Student: The target is a polymerase beta nucleotidyltransferase domain-containing protein: MNRNALLDMLRSRVPDLMAIYAFGSRTQGTHGSQSDLDLAVLVAGYAEPLALWALSGELADVAQCPVDLLDLRAASTVMQYQIITTGMRWWARDAQAALYEAAILSEKTALDTARAGLLEDIDKRGHVYGR

The starting minibinder is: MTEKQKEKLKRLIRFLIRYIKPLNDFYEEVAAENGLTFDEVLEEVEEELVEGYDSGELIEYFARAGWPKETLEKLFETVKQ

The predicted pose of the binder on its target:
């Protein structure tokens, strides 16, 4: 896997790119050679989903493995938290990425506080498969 | 549908789920409740959706979850290639 080639492609193809993160098994030392490469981008606003889907296929050719590419700002708060706390920031344009990371940490703390009182009421029989 | 097309469809389904907070949040909770990884849950969901539904039904499913229908139509067209 050539990180610099992937970075060059992302920086040239994603408008208003602010940061790139790697996460998942490849950043945790649990990956094999066939593992997906999980990448997230932070842009000003939201990235266009059709463009991200097309780019993920092109990145896979460069990486020689499947690539999942997501928009950090569109991801769930839980996913955002996992990416910034357990992943690796491959690149950042400036300090704005750190400001957004701080906002994610604040939002996750508020979420954890709010959910502590509601967990007893959640219907866990909402079926794992087929939903 | 060829095996290659099935795999591309599974990856598209994963993309669609991860891109919408309500769906992503739901399956993350399912994983935690069952002692599974998120990827393990998604793999089972992908298999179920690919085997049980045609493209029109899948488009309807994700449109109800919040995806714009025109965007879905374009995304599903890429799988046929």
């Amino acid at each position: 896997m050539n990180r610099n080639a992937l970075l060059d492609m992302l920086r040239s193809r994603v408008p208003d790119l602010m940061a790139i993160y790697a996460f998942g098994s490849r950043t945790q030392g649990t990956h094999g050679s066939q593992s997906d490469l999980d990448l997230a981008v932070l842009v000003a606003g939201y990235a266009e989903p059709l463009a991200l889907w097309a780019l993920s296929g092109e990145l896979a050719d460069v990486a020689q493995c499947p690539v999942d590419l997501l928009d950090l700002r569109a991801a769930s708060t839980v996913m955002q938290y996992q990416i910034i706390t357990t992943g690796m920031r491959w690149w950042a344009r400036d300090a704005q990425a750190a400001l957004y990371e701080a906002a994610i940490l604040s939002e996750k703390t508020a979420l954890d506080t709010a959910r502590a009182g509601l967990l007893e009421d959640i219907d866990k029989r909402g079926h794992v498969y087929g939903r | 549908m060829t095996e290659k097309q099935k795999e591309k469809l599974k990856r598209l389904i994963r993309f669609l789920i991860r891109y919408i907070k309500p769906l992503n949040d739901f399956y993350e909770e399912v994983a935690a409740e069952n002692g599974l990884t998120f990827d393990e849950v998604l793999e089972e969901v992908e298999e179920e959706l690919v085997e049980g539904y045609d493209s029109g039904e899948l488009i309807e499913y994700f449109a109800r979850a919040g995806w714009p229908k025109e965007t879905l139509e374009k995304l599903f067209e890429t799988v046929k290639q």

How does it sit?

Tutor: Its first helix lays Phe15 against target Pro49, Leu52 and Trp53, while binder Arg11, Arg14 and Arg18 pair with aspartates. Its second helix reaches target Ser76 and Val78, and its fifth covers target Leu50 and Trp53. All structures and binding effects here are computed, with no experimental test.

Student: What happens with lysine in place of Arg11?

Tutor: Predicted binding is reduced. Arginine bridges target Asp36 and Asp68, which lysine's smaller charged group may do less well, but the new pose is too uncertain to tell.

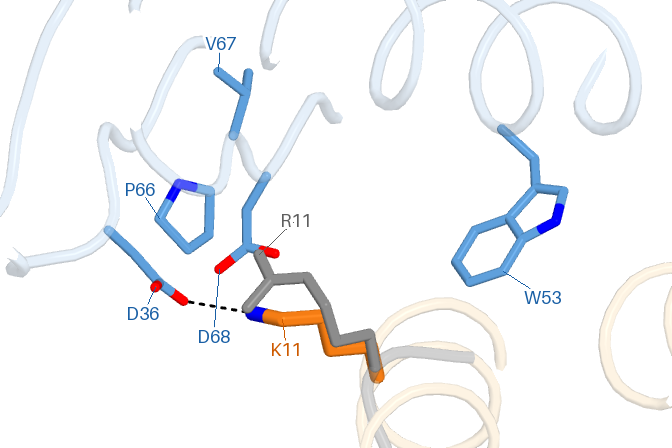
Lysine (orange) in place of Arg11 (gray), with target Asp36, Trp53 and Asp68 in blue. These views use one predicted model apiece and draw its polar contacts as dashes; the text follows the consensus of the predictions, so the two can differ.

Student: Tyrosine in place of Phe15, lysine in place of Phe38 and proline in place of Glu44?

Tutor: This design ranks lower, with no reliable pose. Both phenylalanines make nonpolar contacts, binder Phe38 with target Met79, and proline could disrupt the third helix. Any of them might be responsible.

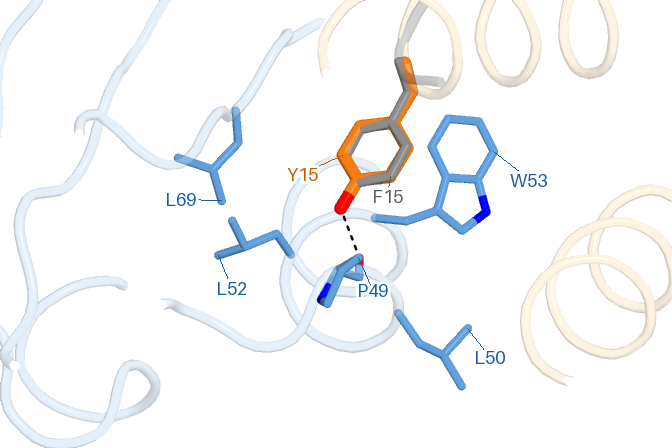
Tyrosine in place of Phe15, with target Pro49, Leu52 and Trp53.

Student: Methionine in place of Arg11, valine in place of Tyr19 and tyrosine in place of Leu75?

Tutor: Together they are predicted to weaken binding. Methionine cannot keep arginine's salt bridges, and tyrosine might crowd target Leu50 and Trp53, but the binder's placement is unresolved.

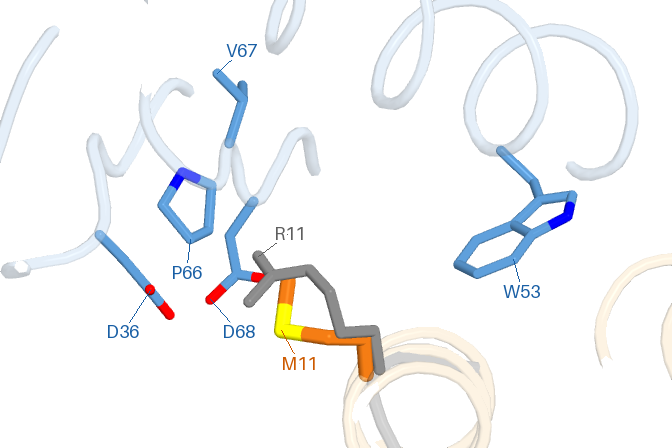
Methionine in place of Arg11, with target Asp36 and Asp68.

Student: Asparagine in place of Tyr19, histidine in place of Glu28 and arginine in place of Asn34?

Tutor: Predicted binding is greatly improved, making this the template for further replacements. Tyrosine hydrogen-bonds to the target backbone at Ala47; asparagine instead bonds to it at Leu69 and Asp71, where an amide suits an exposed strand. Histidine keeps the bond to target Ser76 and adds packing on Met79, while arginine makes no lasting contact. The credit cannot be divided.

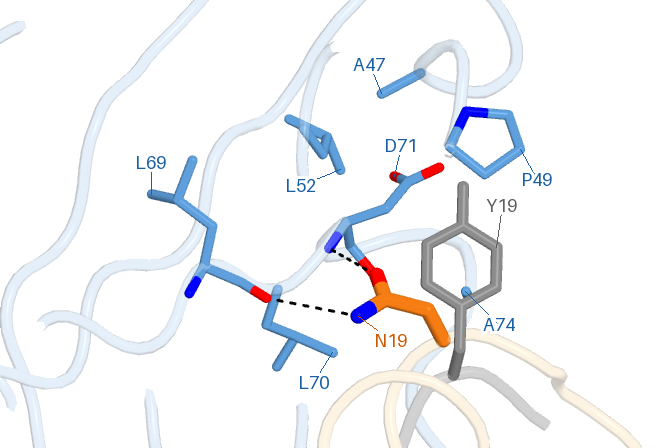
Asparagine in place of Tyr19, with target Ala47, Leu69 and Asp71.

Student: Serine in place of Asn24, phenylalanine in place of His28 and serine in place of Thr78?

Tutor: The design is inferior by the score. Binder position 78 still bonds to target Trp53, but positions 24 and 28 lose their hydrogen bonds to target Ser76, a plausible cost.

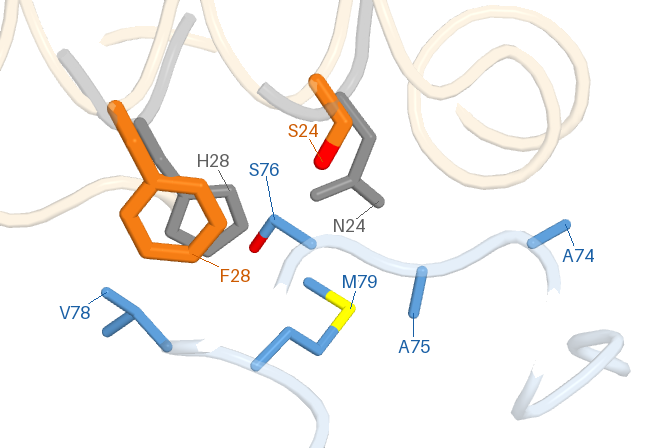
Phenylalanine in place of His28 and serine in place of Asn24, with target Ser76 and Val78.

Student: Phenylalanine in place of Lys21, aspartate in place of His28 and phenylalanine in place of Trp67?

Tutor: It ranks lower. Aspartate gains a salt bridge to target Arg115 but leaves Met79. The hydrogen bonds from binder positions 21, 24 and 28 to target Ala75 and Ser76 disappear, perhaps outweighing that gain.

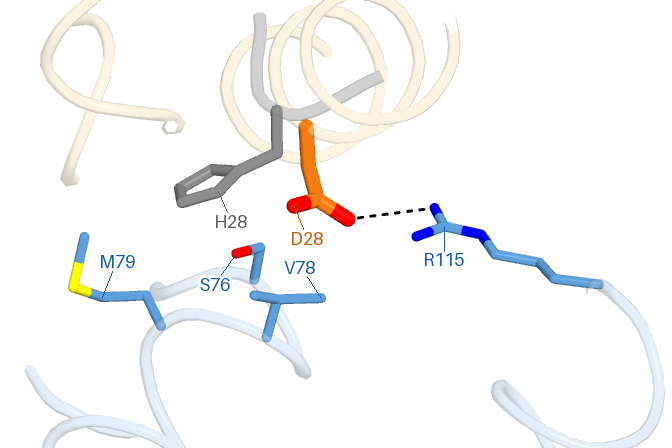
Aspartate in place of His28, with target Ser76, Met79 and Arg115.

Student: Leucine in place of Trp67?

Tutor: This is predicted to strengthen binding, and it joins the template. Either side chain rests on target Pro49 from a binder loop, so the contacts leave the gain unexplained.

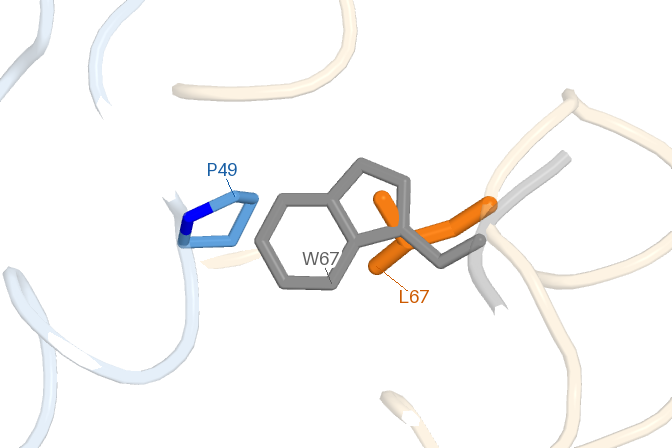
Leucine in place of Trp67, with target Pro49.

Student: Glutamine in place of Arg34?

Tutor: Predicted binding is reduced. In the current template, this second-helix arginine hydrogen-bonds to target His127 and the backbone of Asp123 and Lys124. Glutamine, shorter and neutral, apparently cannot hold those contacts.

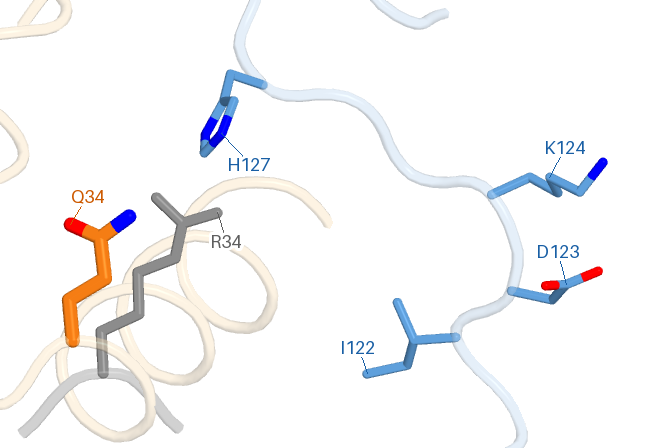
Glutamine in place of Arg34, with target Asp123, Lys124 and His127.

Student: Tyrosine in place of Asn24?

Tutor: That ranks far lower. Asparagine fits against target Ala75 and bonds to both backbone and side chain of Ser76. Tyrosine bonds to target Gln82 instead and the binder shifts, suggesting the ring is too bulky for the original fit.

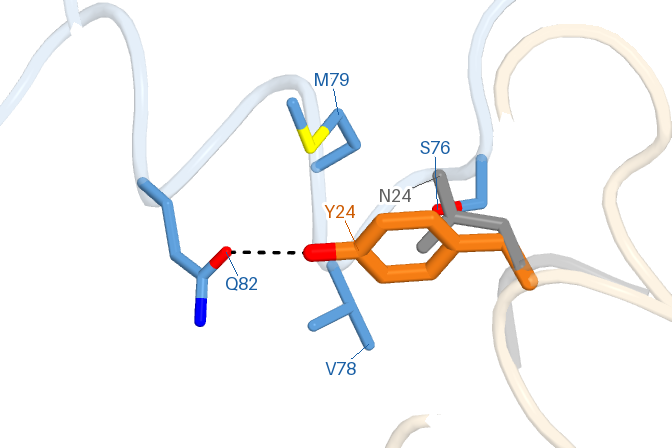
Tyrosine in place of Asn24, the old binder overlaid on the new pose, with target Ser76 and Gln82.

Student: Alanine in place of Asp25?

Tutor: It is superior by the score and becomes the template. Alanine only grazes target Ser76, where aspartate packs, and binder His28 leaves that serine. However, binder Lys21 gains backbone bonds to target Arg73 and Ala74, so the second helix may settle more favorably.

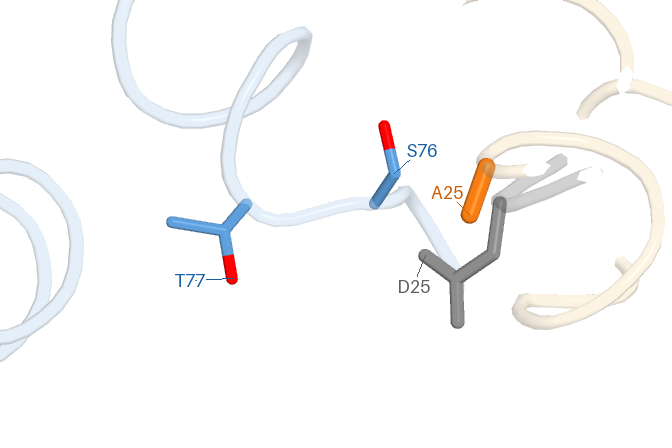
Alanine in place of Asp25, with target Ser76 and Thr77.

Student: Phenylalanine in place of Lys21, serine in place of Asn24 and leucine in place of Lys74?

Tutor: Predicted binding is sharply reduced. Leucine still touches target Leu50, but phenylalanine loses lysine's bonds to target Arg73 and Ala75, serine leaves Ala75, and the binder moves. The losses may compound.

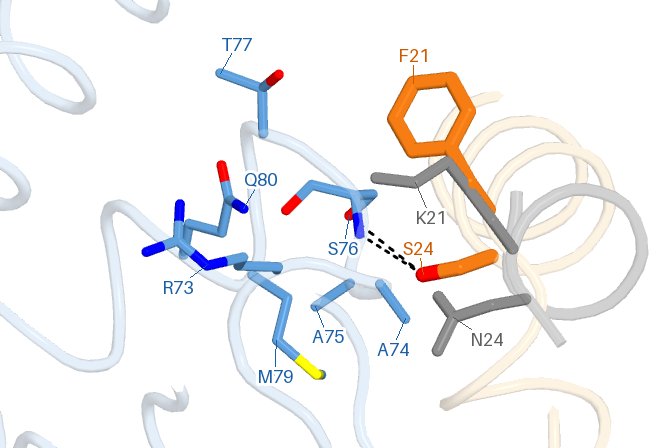
Phenylalanine in place of Lys21 and serine in place of Asn24, with target Arg73 through Ser76.

Student: Tyrosine back in place of Asn19?

Tutor: Predicted binding is about unchanged, and the template keeps asparagine. Tyrosine trades the strand bonds for one to target Ala47 and packing on Pro49 and Leu52. The two arrangements seem comparable here.

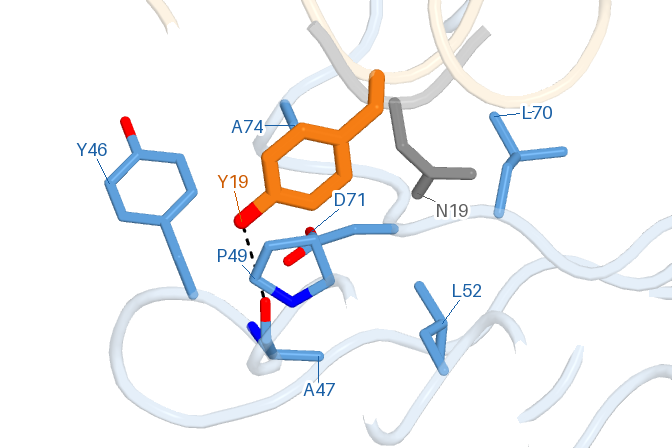
Tyrosine in place of Asn19, with target Ala47, Pro49 and Asp71.

Student: Serine in place of Lys21?

Tutor: It ranks about level, so lysine stays. The bonds to target Arg73 and Ala75 go, while the backbone-to-backbone bond with Ala74 survives. Lysine's side chain therefore looks dispensable.

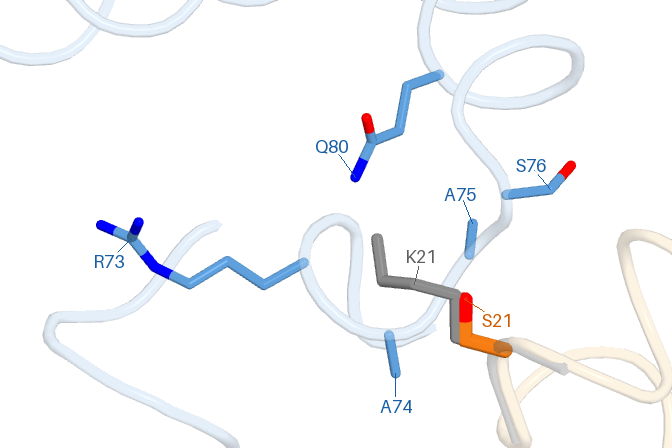
Serine in place of Lys21, with target Arg73, Ala74 and Ala75.

Student: Aspartate in place of Asn24?

Tutor: The replacement is predicted to weaken binding. Aspartate keeps the bonds to target Ser76 but loses the packing on Ala75. Partly burying a charge may also be costly.

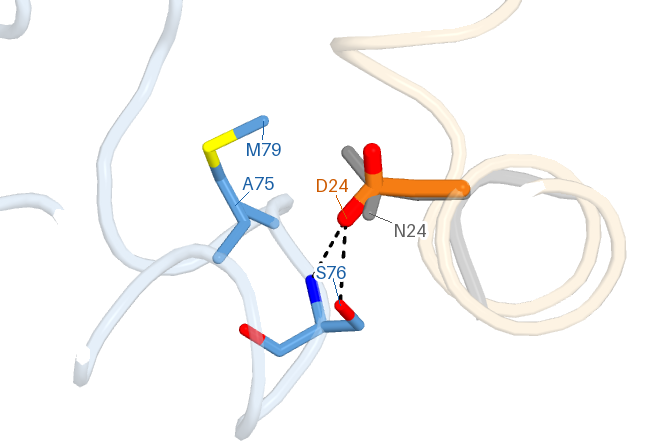
Aspartate in place of Asn24, with target Ala75 and Ser76.

Student: And serine in place of Asn24, alone?

Tutor: It too ranks lower. Serine also bonds to target Ser76 and misses Ala75. Since it is neutral, the lost packing is a likelier shared cause than charge.

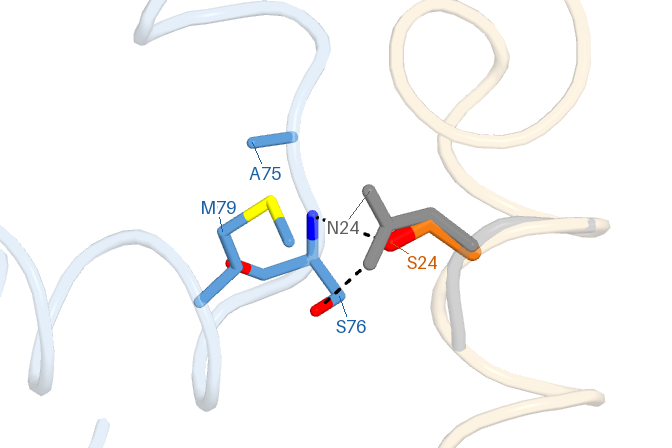
Serine in place of Asn24, with target Ala75 and Ser76.

Student: Lysine in place of Arg14, histidine in place of Asn19 and tyrosine in place of Asn24?

Tutor: This design is far inferior by the score. Lysine gains salt bridges to target Asp36 and Asp68, but histidine loses the bond to target Leu69, tyrosine loses those to Ser76, and the binder is displaced. Given its effect alone, tyrosine is the main suspect.

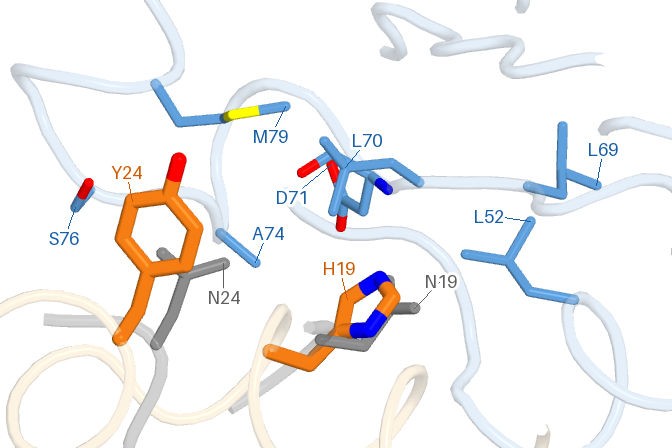
Histidine in place of Asn19 and tyrosine in place of Asn24, with target Leu69, Asp71 and Ser76.

Student: Serine in place of Ala25?

Tutor: Predicted binding is essentially unchanged, and alanine stays. Both merely brush target Ser76, suggesting that a small neutral residue suffices.

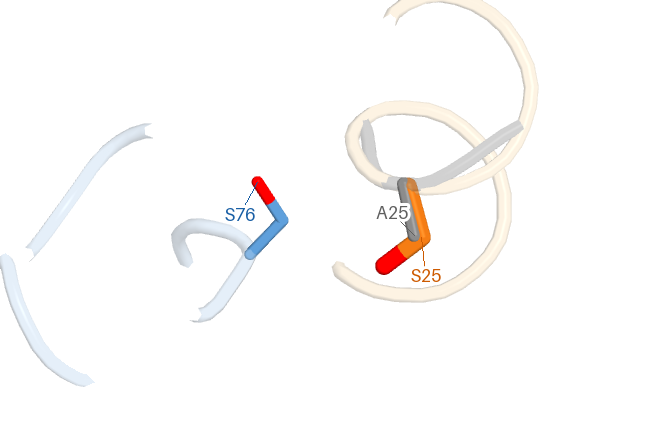
Serine in place of Ala25, with target Ser76.

Student: Tyrosine in place of Arg18?

Tutor: The design roughly ties with the template, which keeps arginine. Salt bridges to target Asp38 and Asp68 give way to packing against Asp68, Leu70 and Met79, which may compensate.

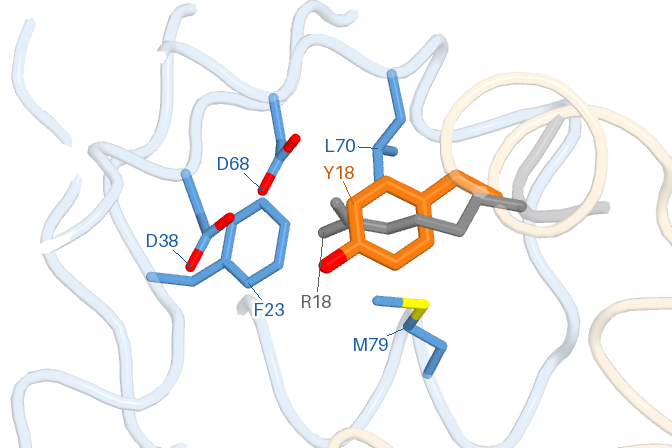
Tyrosine in place of Arg18, with target Asp38, Asp68, Leu70 and Met79.

Student: Isoleucine in place of Lys8, valine in place of Leu12 and tyrosine in place of Asn19?

Tutor: Predicted binding is reduced. Valine still meets target Trp53, but isoleucine scarcely reaches it. Tyrosine alone is neutral, which points toward the other two replacements or the combination.

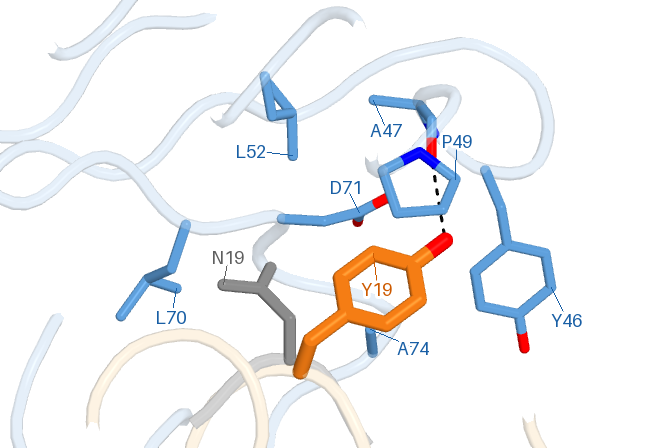
Tyrosine in place of Asn19, with target Ala47, Pro49 and Leu52.

Student: Which design ranks highest overall?

Tutor: The template carrying Asn19, Ala25, His28, Arg34 and Leu67, which ranks far above the start: MTEKQKEKLKRLIRFLIRNIKPLNAFYHEVAAERGLTFDEVLEEVEEELVEGYDSGELIEYFARAGLPKETLEKLFETVKQ

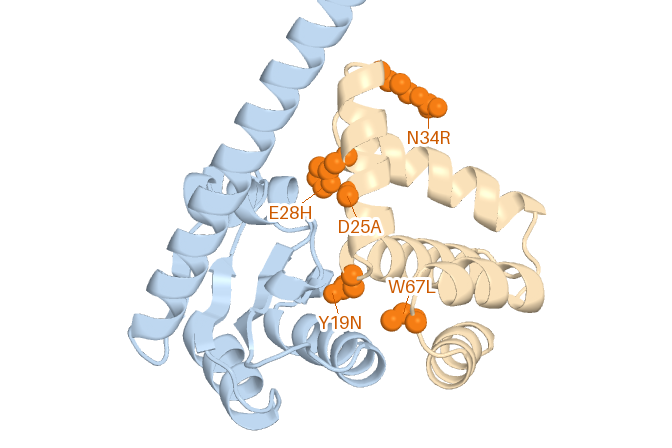
The final complex, target pale blue and binder pale orange, with side chains that differ from the start as orange spheres.

Student: What does this target want from a binder?

Tutor: The predictions favor nonpolar cover around target Trp53 from binder Leu12, Phe15 and Leu75, with binder Arg11 facing the aspartates and leucine at 67 against target Pro49. Along the target's Ala75 and Ser76, they favor asparagine at binder position 24 and a small neutral residue at 25. Histidine at 28 covers target Val78 and Met79, and arginine is preferred to glutamine at 34, although its contacts vary between models.

Binder positions 18 and 19 accept either their polar contacts or tyrosine packing, and 21 tolerates serine. The predictions disfavor lysine at 11 and aspartate, serine or especially tyrosine at 24. Phenylalanine at 21 is suspect too, though seen only in combinations.